Engineer: The site on the signal recognition particle 9 kDa protein from Culicomorpha combines a strand edge, with backbone groups free to hydrogen bond, and a largely hydrophobic helical surface bordered by charges. How does a 92-residue minibinder satisfy both?

The target sequence is MVFAKSWEDFEIAAENMYIANPCQCRFTMKYTHQKNQVVLKLTDNVKCVQFKTEVLSDLKRIEKFSGNLMWLMASKE

The starting binder is GKNSSKNFKLFFIFPNPGAKVEADLENGVEREVSKDGVLVVEISDSQVPIGIETFKKMMKIMREDMKTGIPVSASEPLKVFEEFIREVEASQ

The two are predicted to dock like this:
């Protein structure tokens, strides 16, 4: 259970995990108001990659990534 | 049993001492009890067309909360979640 050091590291690791096992991946987003913190997590029940941020400007790329992942999960057959 | 997991979970933790909300931690079945309200939203892959609009509304609430620093009550994300449920039920 490791937090990626940067958004780019998280994005690469998450994409690789999803490509390897798209049907088993689960995505979680947690927002904690008191910490002003968003935590992203992708897991395939074996590995887990996480990213956390308290930076408002990160929300735009987080929304884009999460939305795209959501569509990918819906379109797989 | 089924062994496929096709979901997208959102956990929102808001300071709302007057609201009753249950927490669900990713790594366990034990609920986290806190002073803050927590809303858990699960979106299965079959619900994604409706769920993506719900997700966008939740991101907007989160963005405003982070921007202002002023606590948002759990009622706002709860209303968005209730709309999601109604839309999912109407689509069946």
């Amino acid at each position: 259970m490791v937090f990626a050091k940067s958004w780019e590291d998280f994005e690469i690791a998450a994409e690789n995990m999803y490509i390897a096992n798209p049907c088993q991946c689960r995505f979680t987003m947690k927002y904690t108001h008191q910490k002003n913190q968003v935590v992203l997590k992708l897991t395939d029940n074996v590995k887990c990659v996480q990213f956390k941020t308290e930076v408002l400007s990160d929300l735009k790329r987080i929304e884009k990534f999460s939305g795209n992942l959501m569509w990918l999960m819906a379109s797989k057959e | 049993g089924k062994n496929s997991s096709k979901n997208f979970k959102l956990f929102f933790i808001f300071p709302n001492p007057g609201a009753k909300v249950e927490a669900d931690l990713e790594n366990g079945v034990e609920r986290e009890v806190s002073k803050d309200g927590v809303l858990v939203v699960e979106i299965s892959d079959s619900q994604v067309p409706i769920g993506i609009e719900t997700f966008k509304k939740m991101m907007k609430i989160m963005r405003e909360d982070m921007k202002t620093g002023i606590p948002v009550s759990a009622s706002e994300p709860l209303k968005v979640f209730e709309e999601f449920i109604r839309e999912v039920e109407a689509s069946q």

Analyst: The starting design lays its first strand along that edge and its second helix across the hydrophobic surface. All structures and changes in binding here are computed, not measured.

Engineer: Is the binder mutation Phe55→Trp bad news for binding?

Analyst: Yes, the prediction is worse. Phe55, in the binder's second helix, rests against the target's Met29, Glu63, Ser66 and Met70. Tryptophan reaches target Phe27 and hydrogen bonds to Ser66, but leaves Glu63. The pose shifts, and binder Phe8 loses its target contacts. The larger ring probably fits only by displacing the binder.

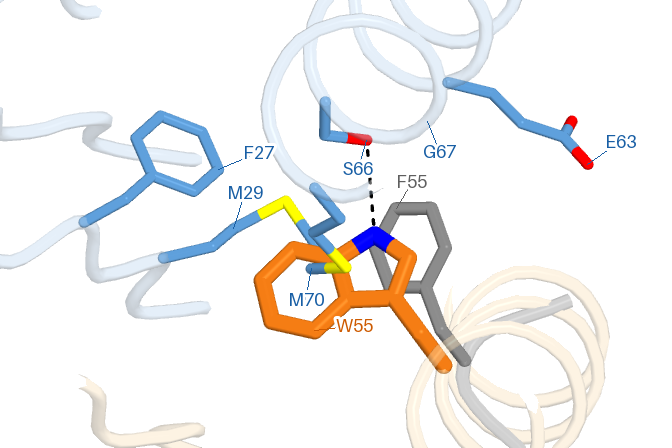
Phe55→Trp near target Met29, Ser66 and Met70, with the old side chain gray, the new one orange and target residues blue. These views use one predicted model apiece and draw its polar contacts as dashes; the description keeps to bonds found in a majority of the models.

Engineer: Does the binder bind better with Glu26→Gln/Ile52→Val/Asp65→Trp?

Analyst: No, it is predicted to be worse, with no reliable pose. Glu26, in the first helix, has no steady contact. In the second helix, Ile52 touches the target's Gly67 and Met70, and Asp65 hydrogen bonds to its Tyr31 and His33. Valine shortens the reach and tryptophan removes the carboxylate; either could matter.

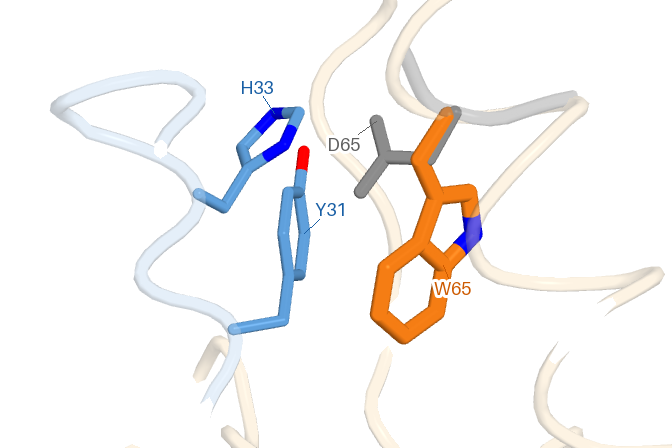
Asp65→Trp beside target Tyr31 and His33.

Engineer: Does the Asp36→Phe variant gain or lose affinity?

Analyst: It loses predicted affinity, and its placement becomes uncertain. Asp36 lies in a binder loop without steady target contact, so the contacts don't explain this.

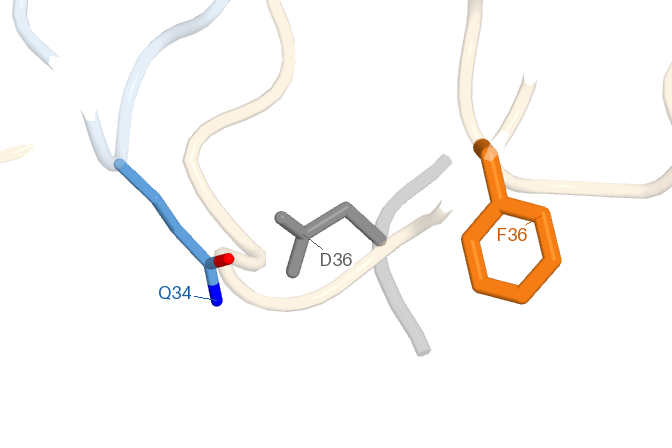
Asp36→Phe near target Gln34, laid onto the earlier pose.

Engineer: Is Pro49→Lys bad news?

Analyst: Yes, in the model, which finds no convincing pose. Pro49, early in the second helix, lies against the target's Trp71. A long, charged chain may suit that aromatic surface less than a compact ring does.

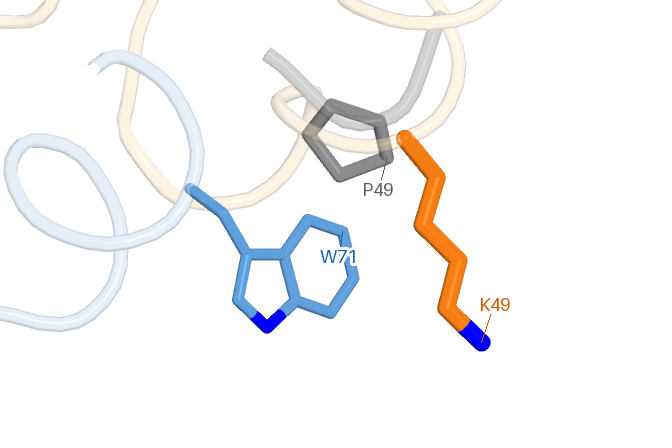
Pro49→Lys beside target Trp71.

Engineer: Is binding better with Phe11→Pro?

Analyst: No, the computed result is worse, without a dependable pose. In the binder's first strand, Phe11 covers the target's Thr28 and Lys30, while its backbone pairs with Met29 and Tyr31. Proline has no amide hydrogen to donate and kinks strands, so it probably breaks that pairing.

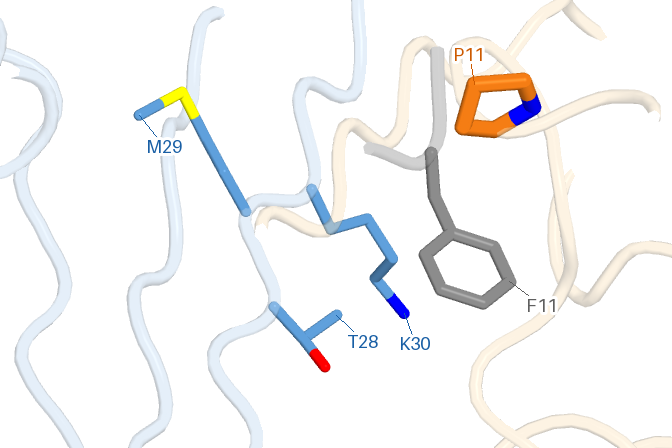
Phe11→Pro by target Thr28, Met29 and Lys30, laid onto the earlier pose.

Engineer: Does Leu10→Phe/Ile13→Glu/Met66→Phe gain or lose affinity?

Analyst: It gains predicted affinity and becomes the best design so far. In the first strand, Leu10 only grazes the target's Met29, whereas phenylalanine meets Phe27, Met29 and Met70. Glu13 keeps the backbone bonds to target Tyr31 and His33, though it gives up Ile13's contact with Lys30. In the second helix, Phe66 trades target Tyr31 for Val55 and stays against Leu56 and Leu59. Binder Phe8 also reaches target Leu69 and Met73. Fuller hydrophobic packing is a plausible cause, but no single mutation can take the credit.

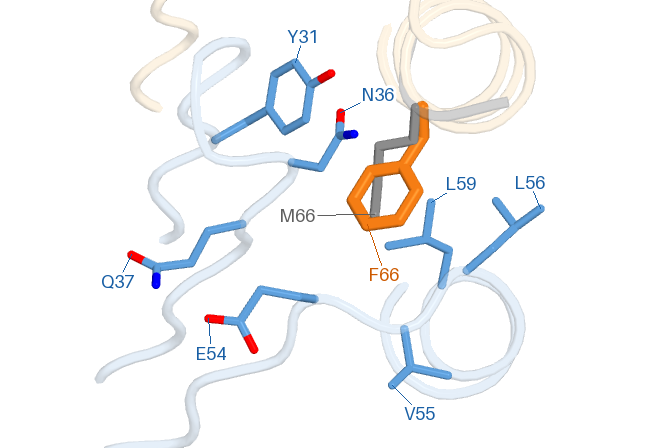
Met66→Phe among target Tyr31, Val55, Leu56 and Leu59.

Engineer: With those carried forward, is Pro15→Asp/Phe55→Ile/Ile70→Lys bad news?

Analyst: Yes, predicted binding is far worse. Ile55 loses the target's Met29 and Glu63. Asp15, in the loop after the first strand, still touches target His33 but now pairs with Tyr31. Binder residues 11 and 13 also take new backbone partners, suggesting the strand has slipped along the target. Loop position 70 has no steady contact either way. This trial cannot apportion the blame.

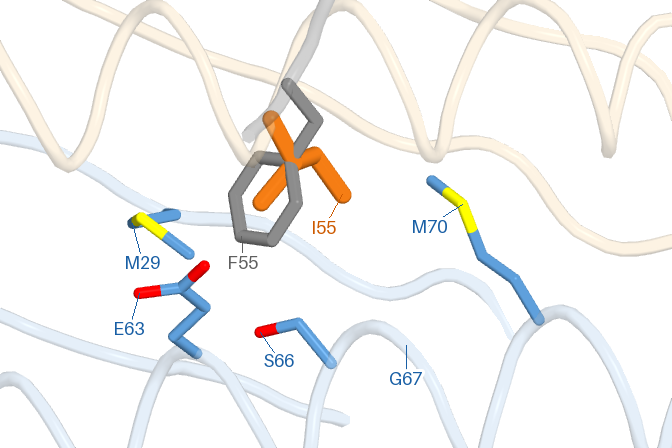
Phe55→Ile near target Met29, Glu63, Ser66 and Met70.

Engineer: Does it bind better with Phe11→Ile?

Analyst: No, the prediction is about the same, and Phe11 stays. Isoleucine keeps the backbone bonds to the target's Met29 and Tyr31 and the contact with Lys30. Binder Glu13 gains a salt bridge to Lys30, while binder Val48 and Pro49 leave target Trp71. Given the proline result, this position seems to need strand geometry more than an aromatic ring.

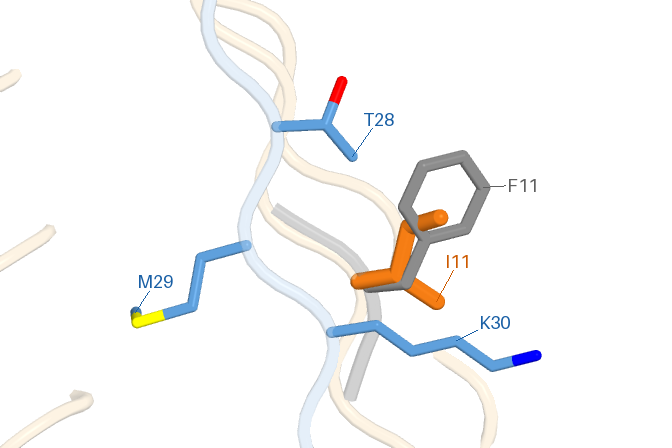
Phe11→Ile beside target Thr28, Met29 and Lys30.

Engineer: Does Phe8→Glu/Pro15→Ala/Phe66→Tyr gain or lose affinity?

Analyst: It loses heavily in the prediction, and no trustworthy pose emerges. Phe8, in the first strand, sits among the target's Phe27, Leu69, Met70 and Met73, a poor place for a charge. Alanine loosens the loop beside target His33, and tyrosine brings a hydroxyl to the patch around target Leu56 and Leu59. Any of these could contribute.

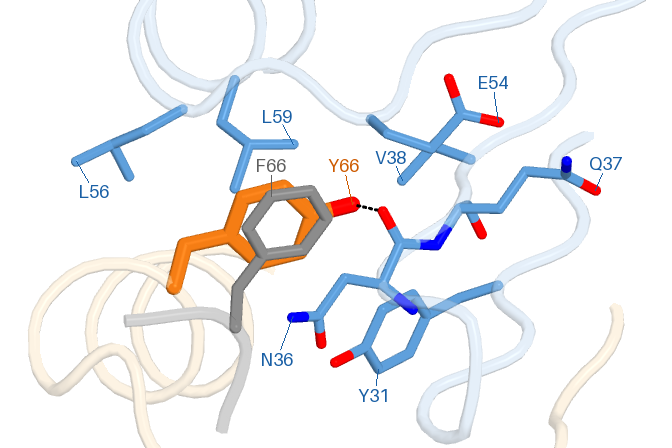
Phe66→Tyr near target Tyr31, Asn36, Leu56 and Leu59.

Engineer: Is Lys9→Pro bad news?

Analyst: Yes, the model rates it far worse and cannot place it reliably. Lys9 pairs its backbone with the target's Phe27 and Met29. As at binder position 11, proline removes a donor and probably disrupts the shared sheet.

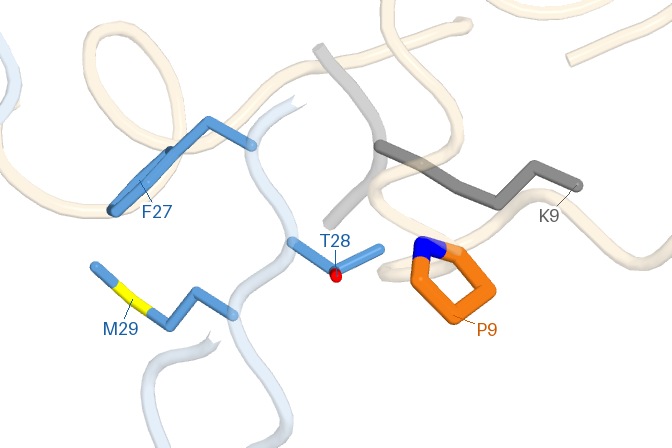
Lys9→Pro by target Phe27, Thr28 and Met29, laid onto the earlier pose.

Engineer: Is binding better with Phe12→Glu/Phe55→Tyr/Met59→Leu?

Analyst: No, it is predicted to be far worse, with no settled pose. Phe12, in the first strand, only brushes the target's Tyr31, though a charge there might disturb the binder's own packing. Helix residues Phe55 and Met59 both lie against target Met29 and Glu63, where an added hydroxyl or a branched chain may fit poorly. The effects cannot be separated.

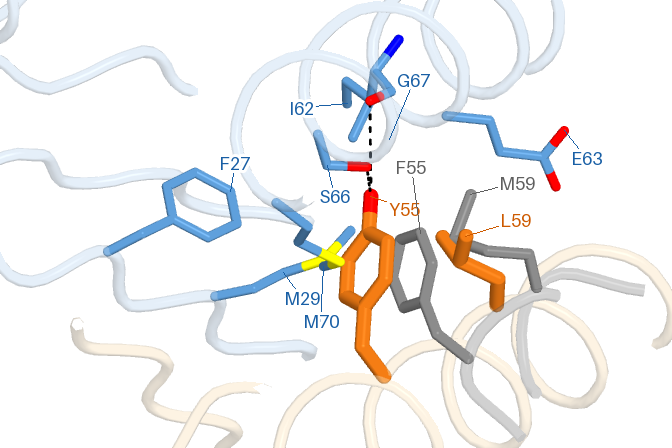
Phe55→Tyr/Met59→Leu near target Met29, Glu63, Ser66 and Met70.

Engineer: Does Pro17→Tyr gain or lose affinity?

Analyst: It gains predicted affinity and becomes the best design so far. Neither residue, at the start of the binder's first helix, steadily touches the target, so the contacts offer no explanation. An effect on the binder's own shape is possible.

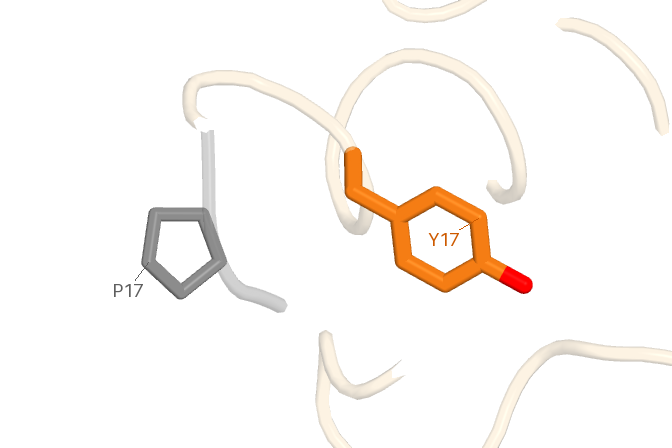
Pro17→Tyr, with the old binder laid onto the new pose and no target residue close enough to draw.

Engineer: With Tyr17 kept, is Phe8→Arg/Phe11→Ile/Pro15→Asp bad news?

Analyst: Yes, it is computed to be far worse, and the pose is unresolved. Ile11 was tolerated earlier, so suspicion falls on the others. Arginine puts a charge into the hydrophobic patch around the target's Phe27 and Met73, and aspartate replaces the ring against target His33.

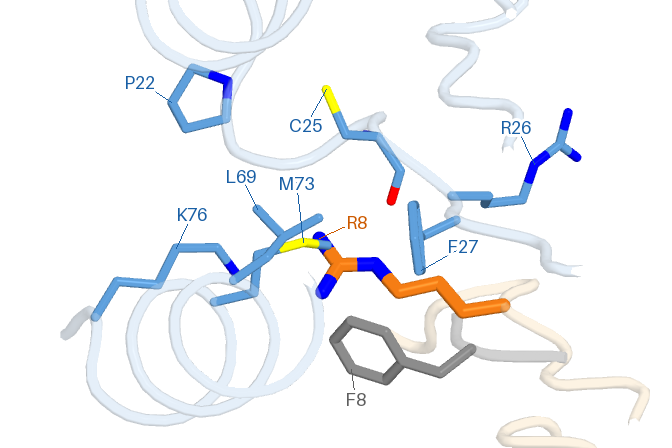
Phe8→Arg near target Phe27, Leu69 and Met73, laid onto the earlier pose.

Engineer: Does it bind better with Phe55→Ile alone?

Analyst: No, the prediction is far worse. Isoleucine keeps the target's Ser66 and Met70 but loses Met29 and Glu63, and binder residues 7, 9 and 11 lose backbone bonds to the target strand. Phenylalanine seems to span the target's strand and helix at just the right size, since tryptophan also does worse.

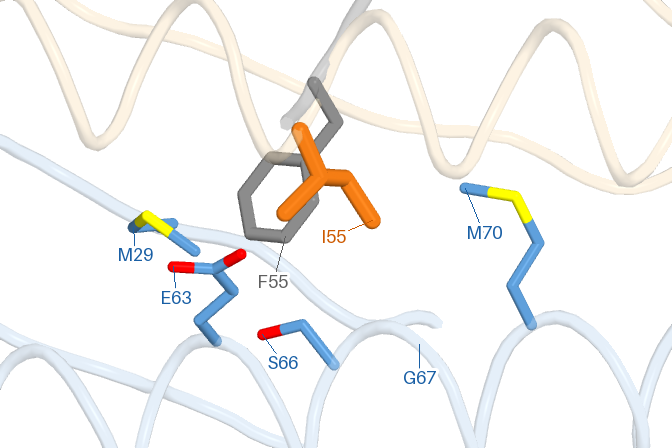
Phe55→Ile near target Met29, Glu63, Ser66 and Met70.

Engineer: Does Pro15→Asp/Glu26→Asn/Phe55→Ile gain or lose affinity?

Analyst: It loses a great deal of predicted affinity. Ile55 retains only the target's Met70, Asp15 moves from target His33 to Thr32 and Gln34, and the strand pairing frays. Position 26 still makes no steady contact. Ile55 could account for a large loss by itself, so this says little about the others.

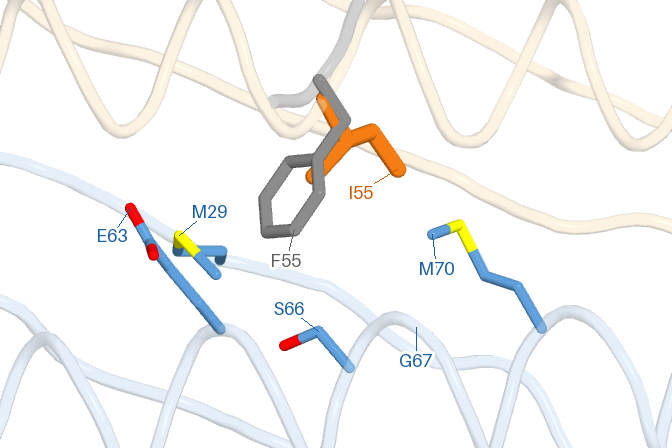
Phe55→Ile by target Met29, Ser66 and Met70.

Engineer: Is Pro15→Asp alone bad news?

Analyst: Yes, the modelled loss is large. Proline rests on the target's His33, whereas aspartate only skims Thr32, His33 and Gln34. The pose shifts, binder Asn7 and Lys9 lose backbone bonds, and binder Phe10 leaves target Phe27. The rigid proline probably helps keep the preceding strand aligned.

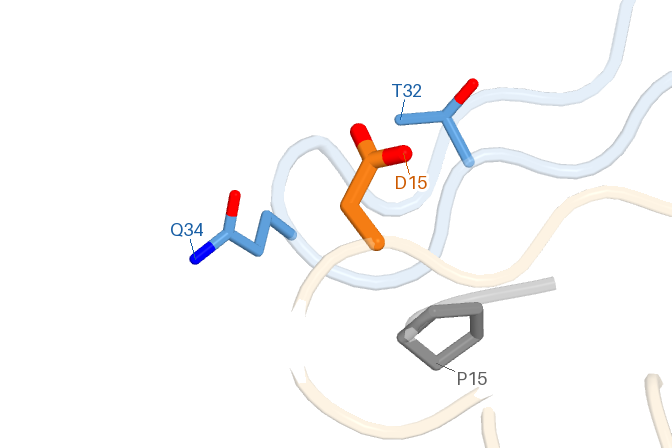
Pro15→Asp near target Thr32 and Gln34, with the old binder laid onto the new pose.

Engineer: Is binding better with Asp45→Leu/Phe55→Ile/Asp65→Tyr?

Analyst: No, it is expected to be far worse. All three lie in the second helix. Leu45 gains the target's Met73 but forfeits the salt bridge to Lys76. Tyr65 touches target His33 but loses the hydrogen bonds to it and Tyr31. Ile55 again keeps only target Met70, and its presence leaves the cost of replacing the aspartates unknown.

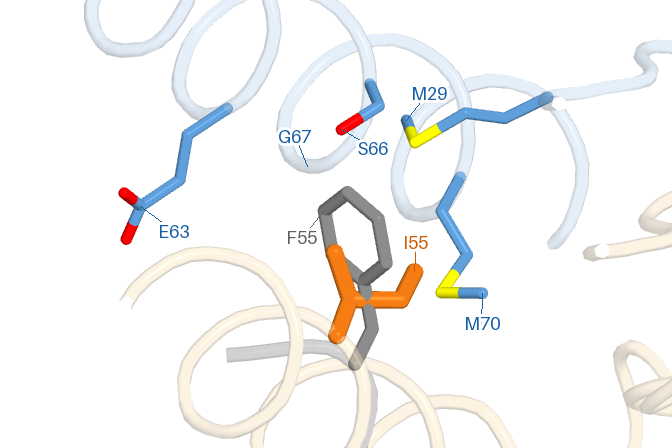
Phe55→Ile with target Met29, Glu63 and Met70.

Engineer: Which design is best overall, and what does this target want?

Analyst: The best carries Leu10→Phe/Ile13→Glu/Pro17→Tyr/Met66→Phe. It is predicted to bind far better than the start, with a confidently modelled interface.

Its sequence is GKNSSKNFKFFFEFPNYGAKVEADLENGVEREVSKDGVLVVEISDSQVPIGIETFKKMMKIMREDFKTGIPVSASEPLKVFEEFIREVEASQ

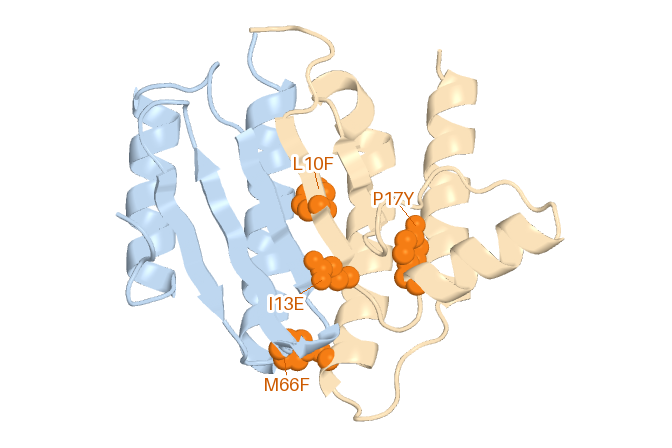
The final complex, with the target pale blue, the binder pale orange and side chains that differ from the start as orange spheres.

Analyst: The predictions favor an unbroken binder strand, with residues 7, 9, 11 and 13 pairing along the target from Phe27 to His33. Position 11 accepts phenylalanine or isoleucine, and Glu13 can form a salt bridge with target Lys30.

They also favor hydrophobic packing beside that strand: binder Phe8 and Phe10 against target Phe27 and Met70, Phe55 between target Met29 and Met70, and Phe66 against target Leu56 and Leu59. Of these, only Phe55 is tested alone. Pro15 and Pro49 are worth keeping, and Tyr17 helps for reasons the contacts leave open. Binder Asp45 and Asp65 supply polar contacts at the rim, though their individual worth is untested.

The predictions argue against proline at binder positions 9 and 11, tryptophan or isoleucine at 55, aspartate at 15, lysine at 49, phenylalanine at 36 and, less certainly, a charge at 8.